# Exploring antibody substitutions against a Vibrio HPt domain-containing protein

The target is an HPt domain-containing protein from Vibrio.

Target sequence (residues unprefixed): MLDFNTIKAMVDNDEDVIMVLLATYLEDYGDCVDKITTLVESHDWHELFLFSHSLKGTLKIIGENSVTQRLENIEHAARQNQAPLNEDLEHAKSELAAIQSQIQHYLANENAYE

Starting antibody Fv (heavy chain H:, light chain L:, each numbered sequentially): VH: EVQLVQSGAEVKKPGASVKVSCKASGYTKHDLRMYWVRQAPGQGLEWIGEILILILRLNFNEKFKSRATLTVDTSTSTAYLELSSLRSEDTAVYYCARGFGGLYWGQGTLVTVSS VL: DIQMTQSPSSLSASVGDRVTITCKASQNISNSLAWFQQKPGKAPKGLIRSADTLQSGVPSRFSGSGSGTDFTLTISSLQPEDFATYYCQQRSFLSRTFGQGTKVEIK

A model of the two together, with the target as the first chain:
């Protein structure tokens, strides 16, 4: 889950920058669950490694520290040309969907976050 | 409205480097990403890479990763592409672009590589 | 690497015609597709992002559809200013790949 206080501190509470940052995340990763699913089903381990590495790095920069542990396991398995553990995949997909909902809710309300 | 103004045309010899600038006017914090694309004469568009300014994330076409450098000077709202080890096939118009989905484009910079 | 194939490579049409351009991805890219317009001697211009979302200032005669591997750009009533080359671009997996382009000529 994202901590919006951390994100706000990162951008000196500039709400316009927060909105663009979150919109940029959705542009790059808004369908990341589908993309991870496609890469796993196609056994494209090299692309899964690159994608999960980049997604993990972006989430760490904006202060996420839960799903990034799952993405690290997925990244490691993919780097070894191995399928990730189903447990890691299921938890990562669930947490990423929740993060996307957080961002979508934030963008819809502009000023509100709980 | 964002306007992107690029540096002028360049003529280079093989093995040299070129540095193309792209200055945003009307830019604010709303435009976090700068894309770079090129177009060889009579050819289609080819993505070089991008820089996500706020978090300094770089993302490259693997074809260019070893030769391309992307930087930003936020104090002047100017982005730079440097391409090294130039070859004749690098002759192209080089564009910068910004906005979601590449909405705004610079006017292009012709780089000619000839011996 | 994701390959993008556009069809047709060129077409001629009259003002008022409905024009359809297709773009096919070599693998599932969900809705991560953009369309661009480039007039001769000019920089490209963004038309559509996320497969179906019109960019600001783009006339409503332009529309995009599709997901997965098959995508379509439609111009519902071709205008003289629509003479251009059109490119699709996949934006999935942190890569960006353009199609070869489709040249639209006005009769």
């Amino acid at each position: 889950m994202l901590d919006f206080n951390t994100i706000k501190a990162m951008v000196d509470n500039d709400e316009d920058v927060i909105m663009v940052l979150l919109a940029t995340y959705l542009e790059d990763y808004g369908d990341c669950v589908d993309k991870i699913t496609t890469l796993v089903e196609s056994h494209d381990w090299h692309e899964l490694f690159l994608f999960s590495h980049s997604l993990k790095g972006t989430l760490k920069i904006i202060g996420e520290n839960s799903v990034t542990q799952r993405l690290e396991n997925i990244e490691h398995a993919a780097r070894q040309n191995q399928a990730p553990l189903n447990e890691d995949l299921e938890h990562a997909k669930s947490e990423l969907a929740a993060i996307q909902s957080q961002i979508q809710h934030y963008l819809a309300n502009e000023n509100a976050y709980e | 409205e964002v306007q992107l103004v690029q540096s002028g045309a360049e003529v280079k010899k093989p093995g040299a480097s070129v540095k193309v600038s792209c200055k945003a006017s009307g830019y604010t914090k709303h435009d976090l990403r700068m894309y770079w694309v090129r177009q060889a004469p009579g050819q289609g568009l080819e993505w070089i890479g991008e820089i996500l300014i706020l978090i300094l994330r770089l993302n490259f076409n693997e074809k260019f990763k070893s030769r391309a450098t992307l930087t930003v000077d936020t104090s002047t709202s100017t982005a730079y592409l440097e391409l090294s080890s130039l070859r004749s096939e690098d002759t192209a118009v080089y564009y910068c672009a910004r906005g979601f989905g590449g909405l705004y484009w610079g006017q292009g910079t012709l780089v000619t590589v000839s011996s | 690497d994701i390959q993008m194939t556009q069809s047709p490579s060129s077409l001629s049409a009259s003002v008022g015609d409905r024009v359809t351009i297709t773009c096919k991805a070599s693998q599932n890219i969900s809705n991560s597709l953009a369309w661009f317009q480039q007039k001769p001697g000019k920089a490209p211009k963004g038309l559509i992002r996320s497969a179906d979302t019109l960019q600001s200032g783009v006339p409503s005669r332009f529309s995009g559809s599709g997901s997965g591997t098959d995508f379509t750009l439609t111009i519902s009533s071709l205008q003289p200013e629509d003479f251009a080359t059109y490119y699709c671009q996949q934006r999935s997996f942190l890569s960006r790949t353009f199609g070869q382009g489709t040249k639209v000529e006005i009769k």

All structures and binding effects here are inferred by computation, not observed in experiments.

## H:H30R, H:R57L, L:S30Y and L:R91D

In the starting design, our first reference, H:R57 and L:R91 form salt bridges with D28 and E27, respectively. H:H30 touches D16 and V20, and L:S30 hydrogen-bonds to D31. What does replacing all four do?

Prediction: The modelled interface deteriorates, and no reliable pose emerges. Removing two arginines from an acidic patch is a plausible cause, though neither is tested alone.

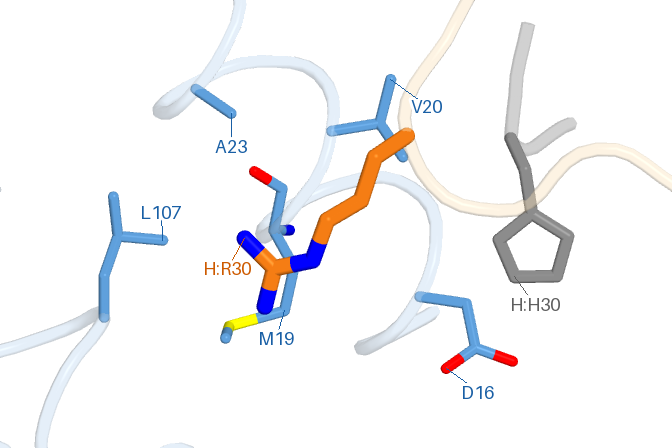
H:H30R overlaid on the reference pose near D16 and V20, with the old side chain gray, the new orange and target residues blue. Each close-up shows one of several predicted models, with close polar atoms joined by dashes; the text counts only contacts that most of the models share.

## H:L32Y

H:L32, in CDR-H1, rests against V20. How does a larger, aromatic tyrosine fare?

Prediction: The mutant is less likely to bind, by the model. Its placement is uncertain, so contacts cannot explain why.

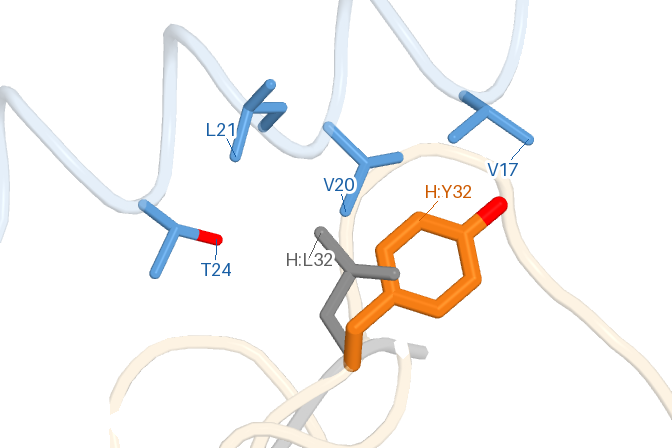
H:L32Y overlaid on the reference pose near V17 and V20.

## H:F100W, L:S92D, L:F93E and L:L94V

H:F100 lies against A23, T24 and E27. In CDR-L3, L:S92 grazes K35, L:F93 meets K35 and L39, and L:L94 meets D28 and Y29. What follows from changing both CDR3 loops?

Prediction: Computed affinity falls sharply, with no dependable pose. Adding two carboxylates near an acidic surface may contribute, as may losing the L:F93 ring.

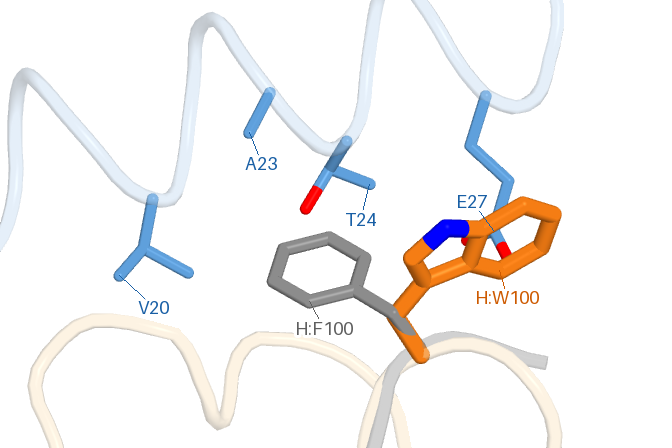
H:F100W overlaid on the reference pose near A23, T24 and E27.

## L:S30F

L:S30, in CDR-L1, hydrogen-bonds to D31. What if a phenyl ring replaces its hydroxyl?

Prediction: The modelled interface improves, and this mutant becomes the reference. L:F30 lies against D34 and K35. Burying that stretch of helix apparently outweighs losing the hydrogen bond and, elsewhere, the H:K29 salt bridge to D14.

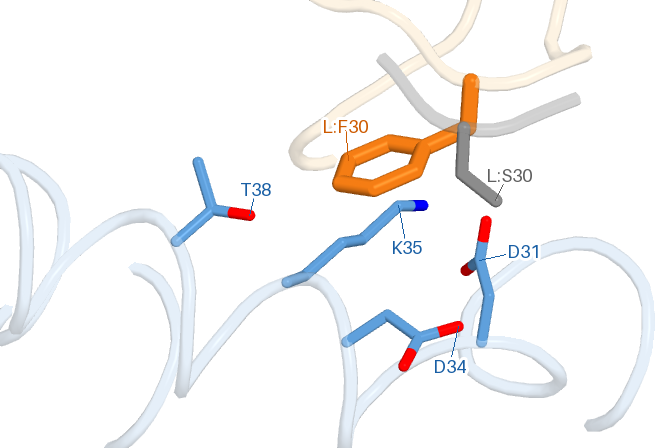
L:S30F beside D31, D34 and K35.

## H:H30Y

H:H30 now only brushes V20. Does tyrosine make a difference?

Prediction: Computed affinity holds about level, and the reference stays. The tyrosine reaches V17, seemingly for little net gain.

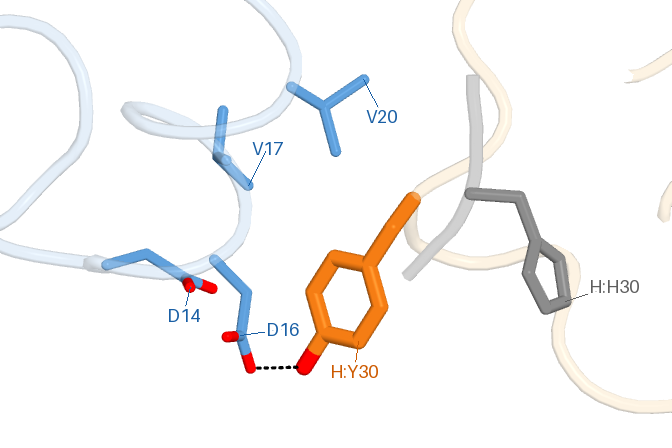
H:H30Y beside D16, V17 and V20.

## H:L32R

H:L32 still contacts V20. What does a positive charge do here?

Prediction: By the model, binding becomes far less likely, and the pose is unresolved. Arginine may be poorly suited to the nonpolar surface around V20, however acidic the target is elsewhere.

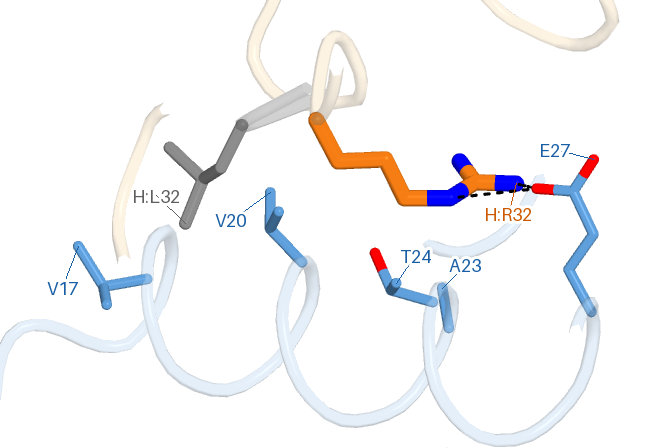
H:L32R beside V17, V20 and T24.

## H:K29R, H:H30Y, H:L32F and H:R57N

H:K29 and H:H30 skim V20, while H:L32 sits against it. H:R57 pairs with D28 and hydrogen-bonds to Y29. How do these four substitutions combine?

Prediction: Modelled affinity falls. H:Y30 touches V17 and H:F32 touches V20, but neither H:R29 nor H:N57 holds a stable contact. Asparagine is probably too short to replace the arginine's bonds, though the other substitutions may matter too.

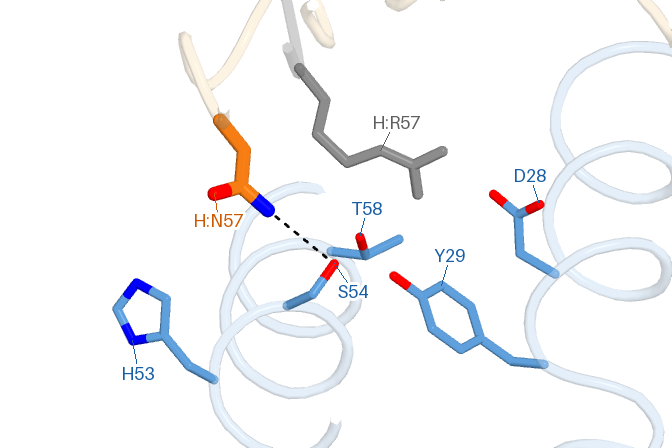
H:R57N with D28, Y29 and T58.

## H:D31K, H:L52V, H:L54W and H:R57I

H:D31 has no lasting target contact. In CDR-H2, H:L52 touches T24, H:L54 touches V11 and L21, and H:R57 bonds with D28 and Y29. What comes of reshaping this region?

Prediction: The modelled interface deteriorates badly, leaving no trustworthy pose. Lost arginine bonds or crowding by tryptophan could be responsible.

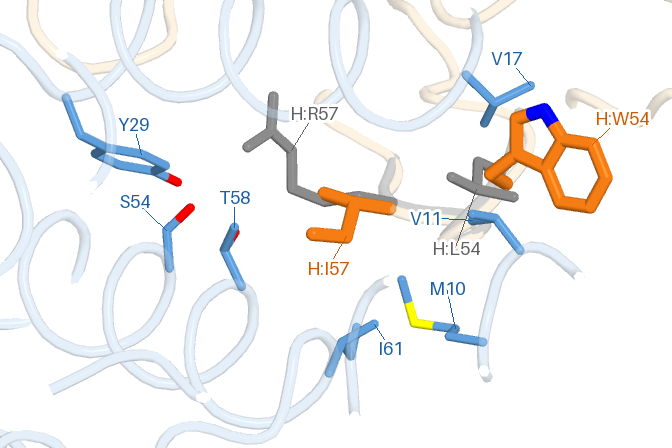
H:R57I and H:L54W with V11, Y29 and T58.

## H:D31L

H:D31 makes no consistent contact with the target. Does exchanging its charge for leucine matter?

Prediction: Expected affinity is essentially unchanged, so aspartate stays. Leucine finds no partner either, although neighbouring H:K29 regains its salt bridge to D14.

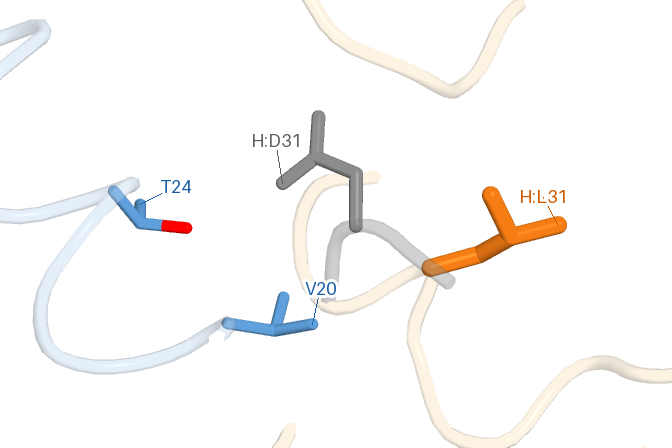
H:D31L with V20 and T24.

## H:L52N, H:I55W, H:F100L and L:N31K

H:L52 contacts T24, H:I55 contacts I61, and H:F100 covers A23, T24 and E27. L:N31 grazes D31. What happens when bulk is redistributed among them?

Prediction: Computed affinity rises, and all four substitutions enter the reference. H:W55 nestles against L21, T24, Y25 and T58 and hydrogen-bonds to D28. H:L100 keeps its predecessor's partners, while H:N52 and L:K31 make only glancing contact. H:R57 loses its D28 salt bridge but gains a hydrogen bond to S54.

Tryptophan, offering both a broad ring and a hydrogen-bond donor, is a plausible contributor, but no mutant isolates it.

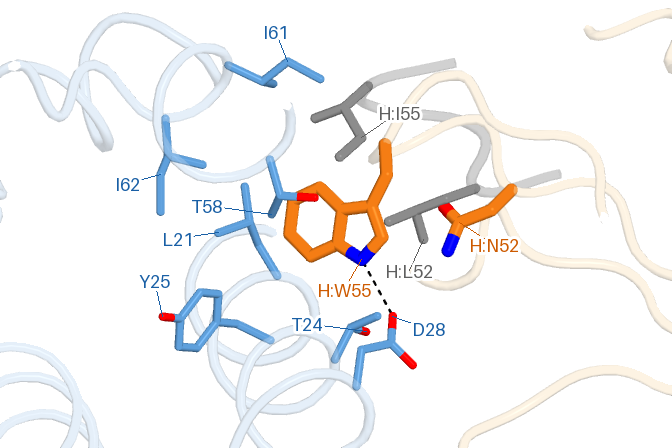
H:I55W and H:L52N among L21, T24, Y25, D28 and T58.

## H:L32Y on the current reference

H:L32 now lacks a steady partner. How does tyrosine behave in this setting?

Prediction: The model finds binding about as likely as before, and leucine stays. H:Y32 merely skims V17 and V20. Its earlier cost therefore seems to depend on the surrounding interface.

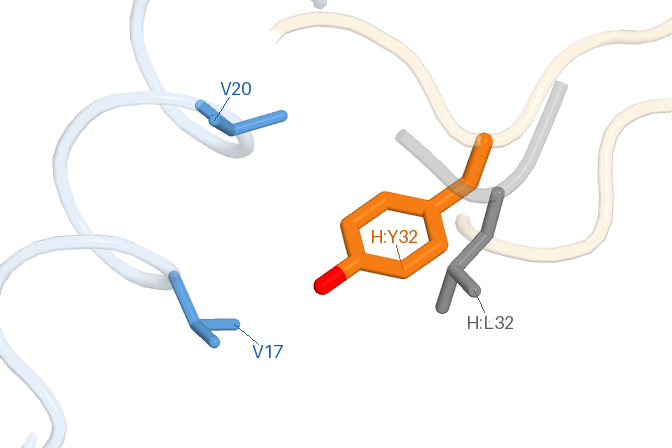
H:L32Y beside V17 and V20.

## H:N52F, H:L100S, L:S32Y and L:F93V

H:N52 lightly touches T24 and D28, and L:S32 brushes D31. H:L100 covers A23, T24 and E27, while L:F93 now sits among K35, L50, F51 and S54. What if the first two grow and the others shrink?

Prediction: Modelled affinity drops steeply. L:Y32 makes broad contact from E27 to K35 and H:S100 hydrogen-bonds to E27, but H:F52 only grazes D28 and L:V93 scarcely reaches E47. H:W55 also loses its D28 bond. The new contacts probably cannot repay the lost hydrophobic packing.

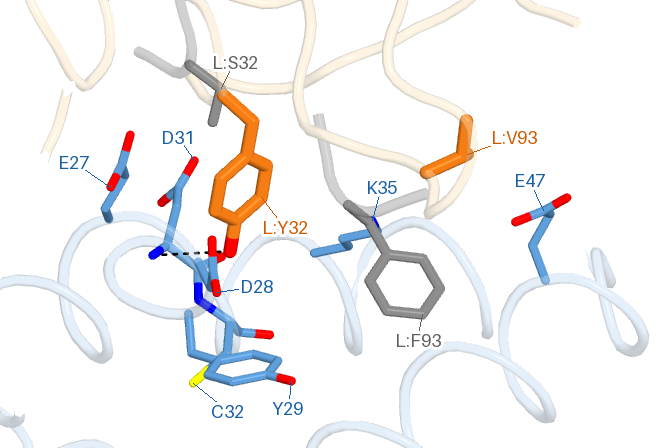
L:S32Y and L:F93V with Y29, D31, K35 and E47.

## H:R33K, H:R57P, L:N28T and L:F93H

H:R33 forms salt bridges with E27 and D28, and H:R57 hydrogen-bonds to Y29, S54 and T58. L:N28 skims T38, and L:F93 contacts K35, L50, F51 and S54. How does the interface respond to replacing them?

Prediction: It deteriorates in the model. H:K33 retains only the D28 bridge, H:P57 loses contact, and L:H93 shifts to bond with E47. L:T28 still skims T38. Both the lost arginine bonds and the lost phenylalanine packing may contribute.

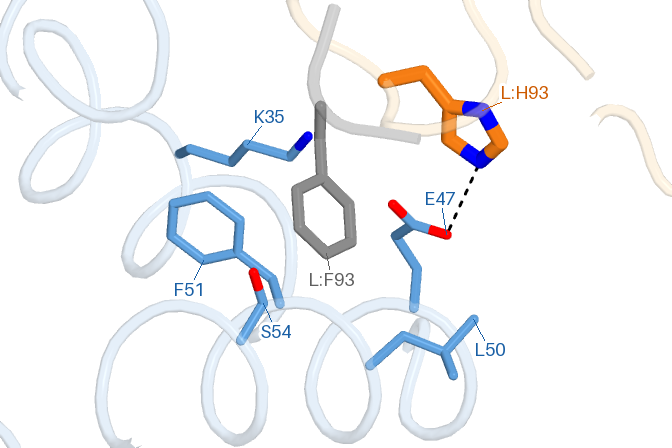
L:F93H with E47, L50 and F51.

## L:L94R

L:L94, in CDR-L3, now leans on L50. What does arginine do in its place?

Prediction: This mutant is more likely to bind, by the model, and becomes the reference. L:R94 keeps the L50 contact and adds a salt bridge to E47. Its hydrocarbon stem probably stands in for leucine while its charged tip reaches the carboxylate.

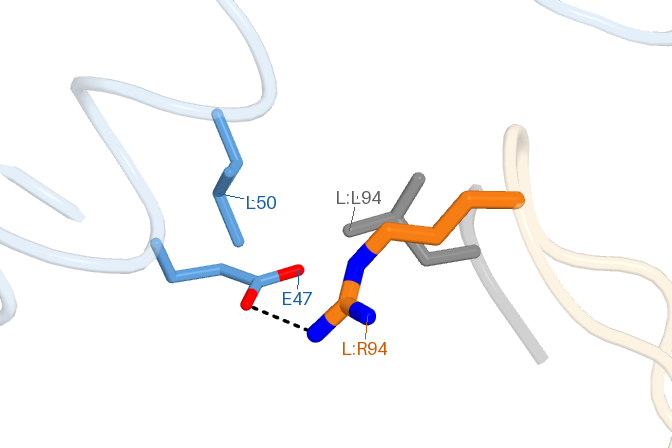
L:L94R beside E47 and L50.

## H:H30Y on the current reference

H:H30 now rests against D16, V17 and V20. How does tyrosine compare here?

Prediction: Expected affinity hardly moves, so histidine stays. Tyrosine again settles against V17 alone, suggesting that the other contacts add little.

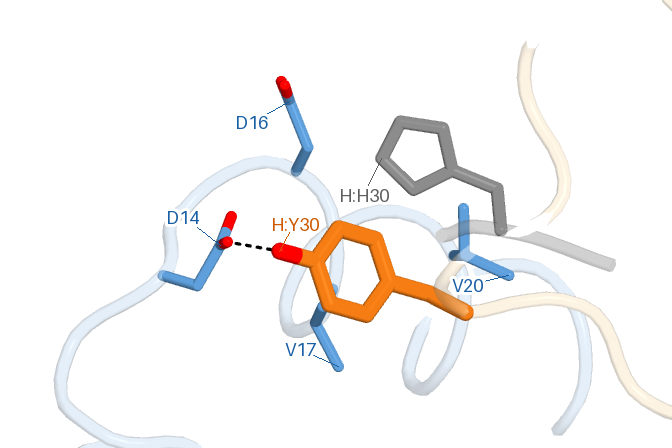
H:H30Y with D16, V17 and V20.

## H:H30F, H:L32Y, H:N52L and L:R94L

H:H30 touches D16, V17 and V20, H:L32 has no stable partner, and H:N52 grazes D28. L:R94 engages E47 and L50. What do two aromatic substitutions and two reversions bring?

Prediction: Computed affinity falls. H:F30 keeps the histidine's partners and H:Y32 meets V20, but both restored leucines make only marginal contact. Losing the E47 bridge likely matters, given the effect of L:L94R alone. H:W55 also loses its hydrogen bond to D28.

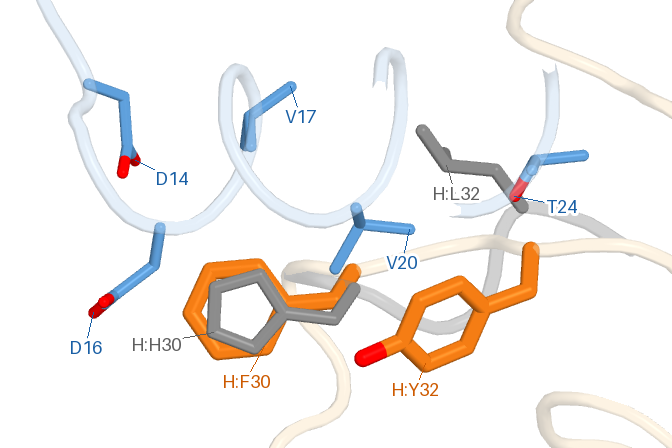
H:H30F and H:L32Y beside D16, V17 and V20.

## The resulting design

The best design carries H:L52N, H:I55W, H:F100L, L:S30F, L:N31K and L:L94R. By the model, it is far more likely to bind than the starting antibody.

Final sequence: VH: EVQLVQSGAEVKKPGASVKVSCKASGYTKHDLRMYWVRQAPGQGLEWIGEINILWLRLNFNEKFKSRATLTVDTSTSTAYLELSSLRSEDTAVYYCARGLGGLYWGQGTLVTVSS VL: DIQMTQSPSSLSASVGDRVTITCKASQNIFKSLAWFQQKPGKAPKGLIRSADTLQSGVPSRFSGSGSGTDFTLTISSLQPEDFATYYCQQRSFRSRTFGQGTKVEIK

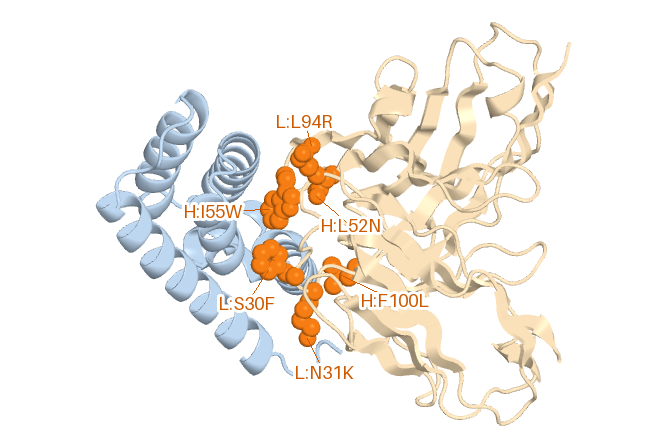
The final complex, with the target pale blue, the binder pale orange and substituted side chains as orange spheres.

## What this target wants from a binder

The predictions favor arginines placed against specific acids on the target's helices: H:R33 at E27 and D28, L:R91 at E27, and L:R94 at E47. H:R57 adds hydrogen bonds to Y29, S54 and T58.

They also favor large hydrophobic side chains around those bonds: H:W55 against L21 and Y25, L:F30 against D34 and K35, and L:F93 against L50 and F51, supported by H:L54, H:L56 and H:L100. Only L:S30F and L:L94R show a predicted benefit individually.

The modelling argues against arginine at H:L32 and finds no gain from larger rings in CDR-H1. Every mutant that replaces H:R57 or L:F93, or adds acids to CDR-L3, has lower predicted affinity, although each carries other substitutions too.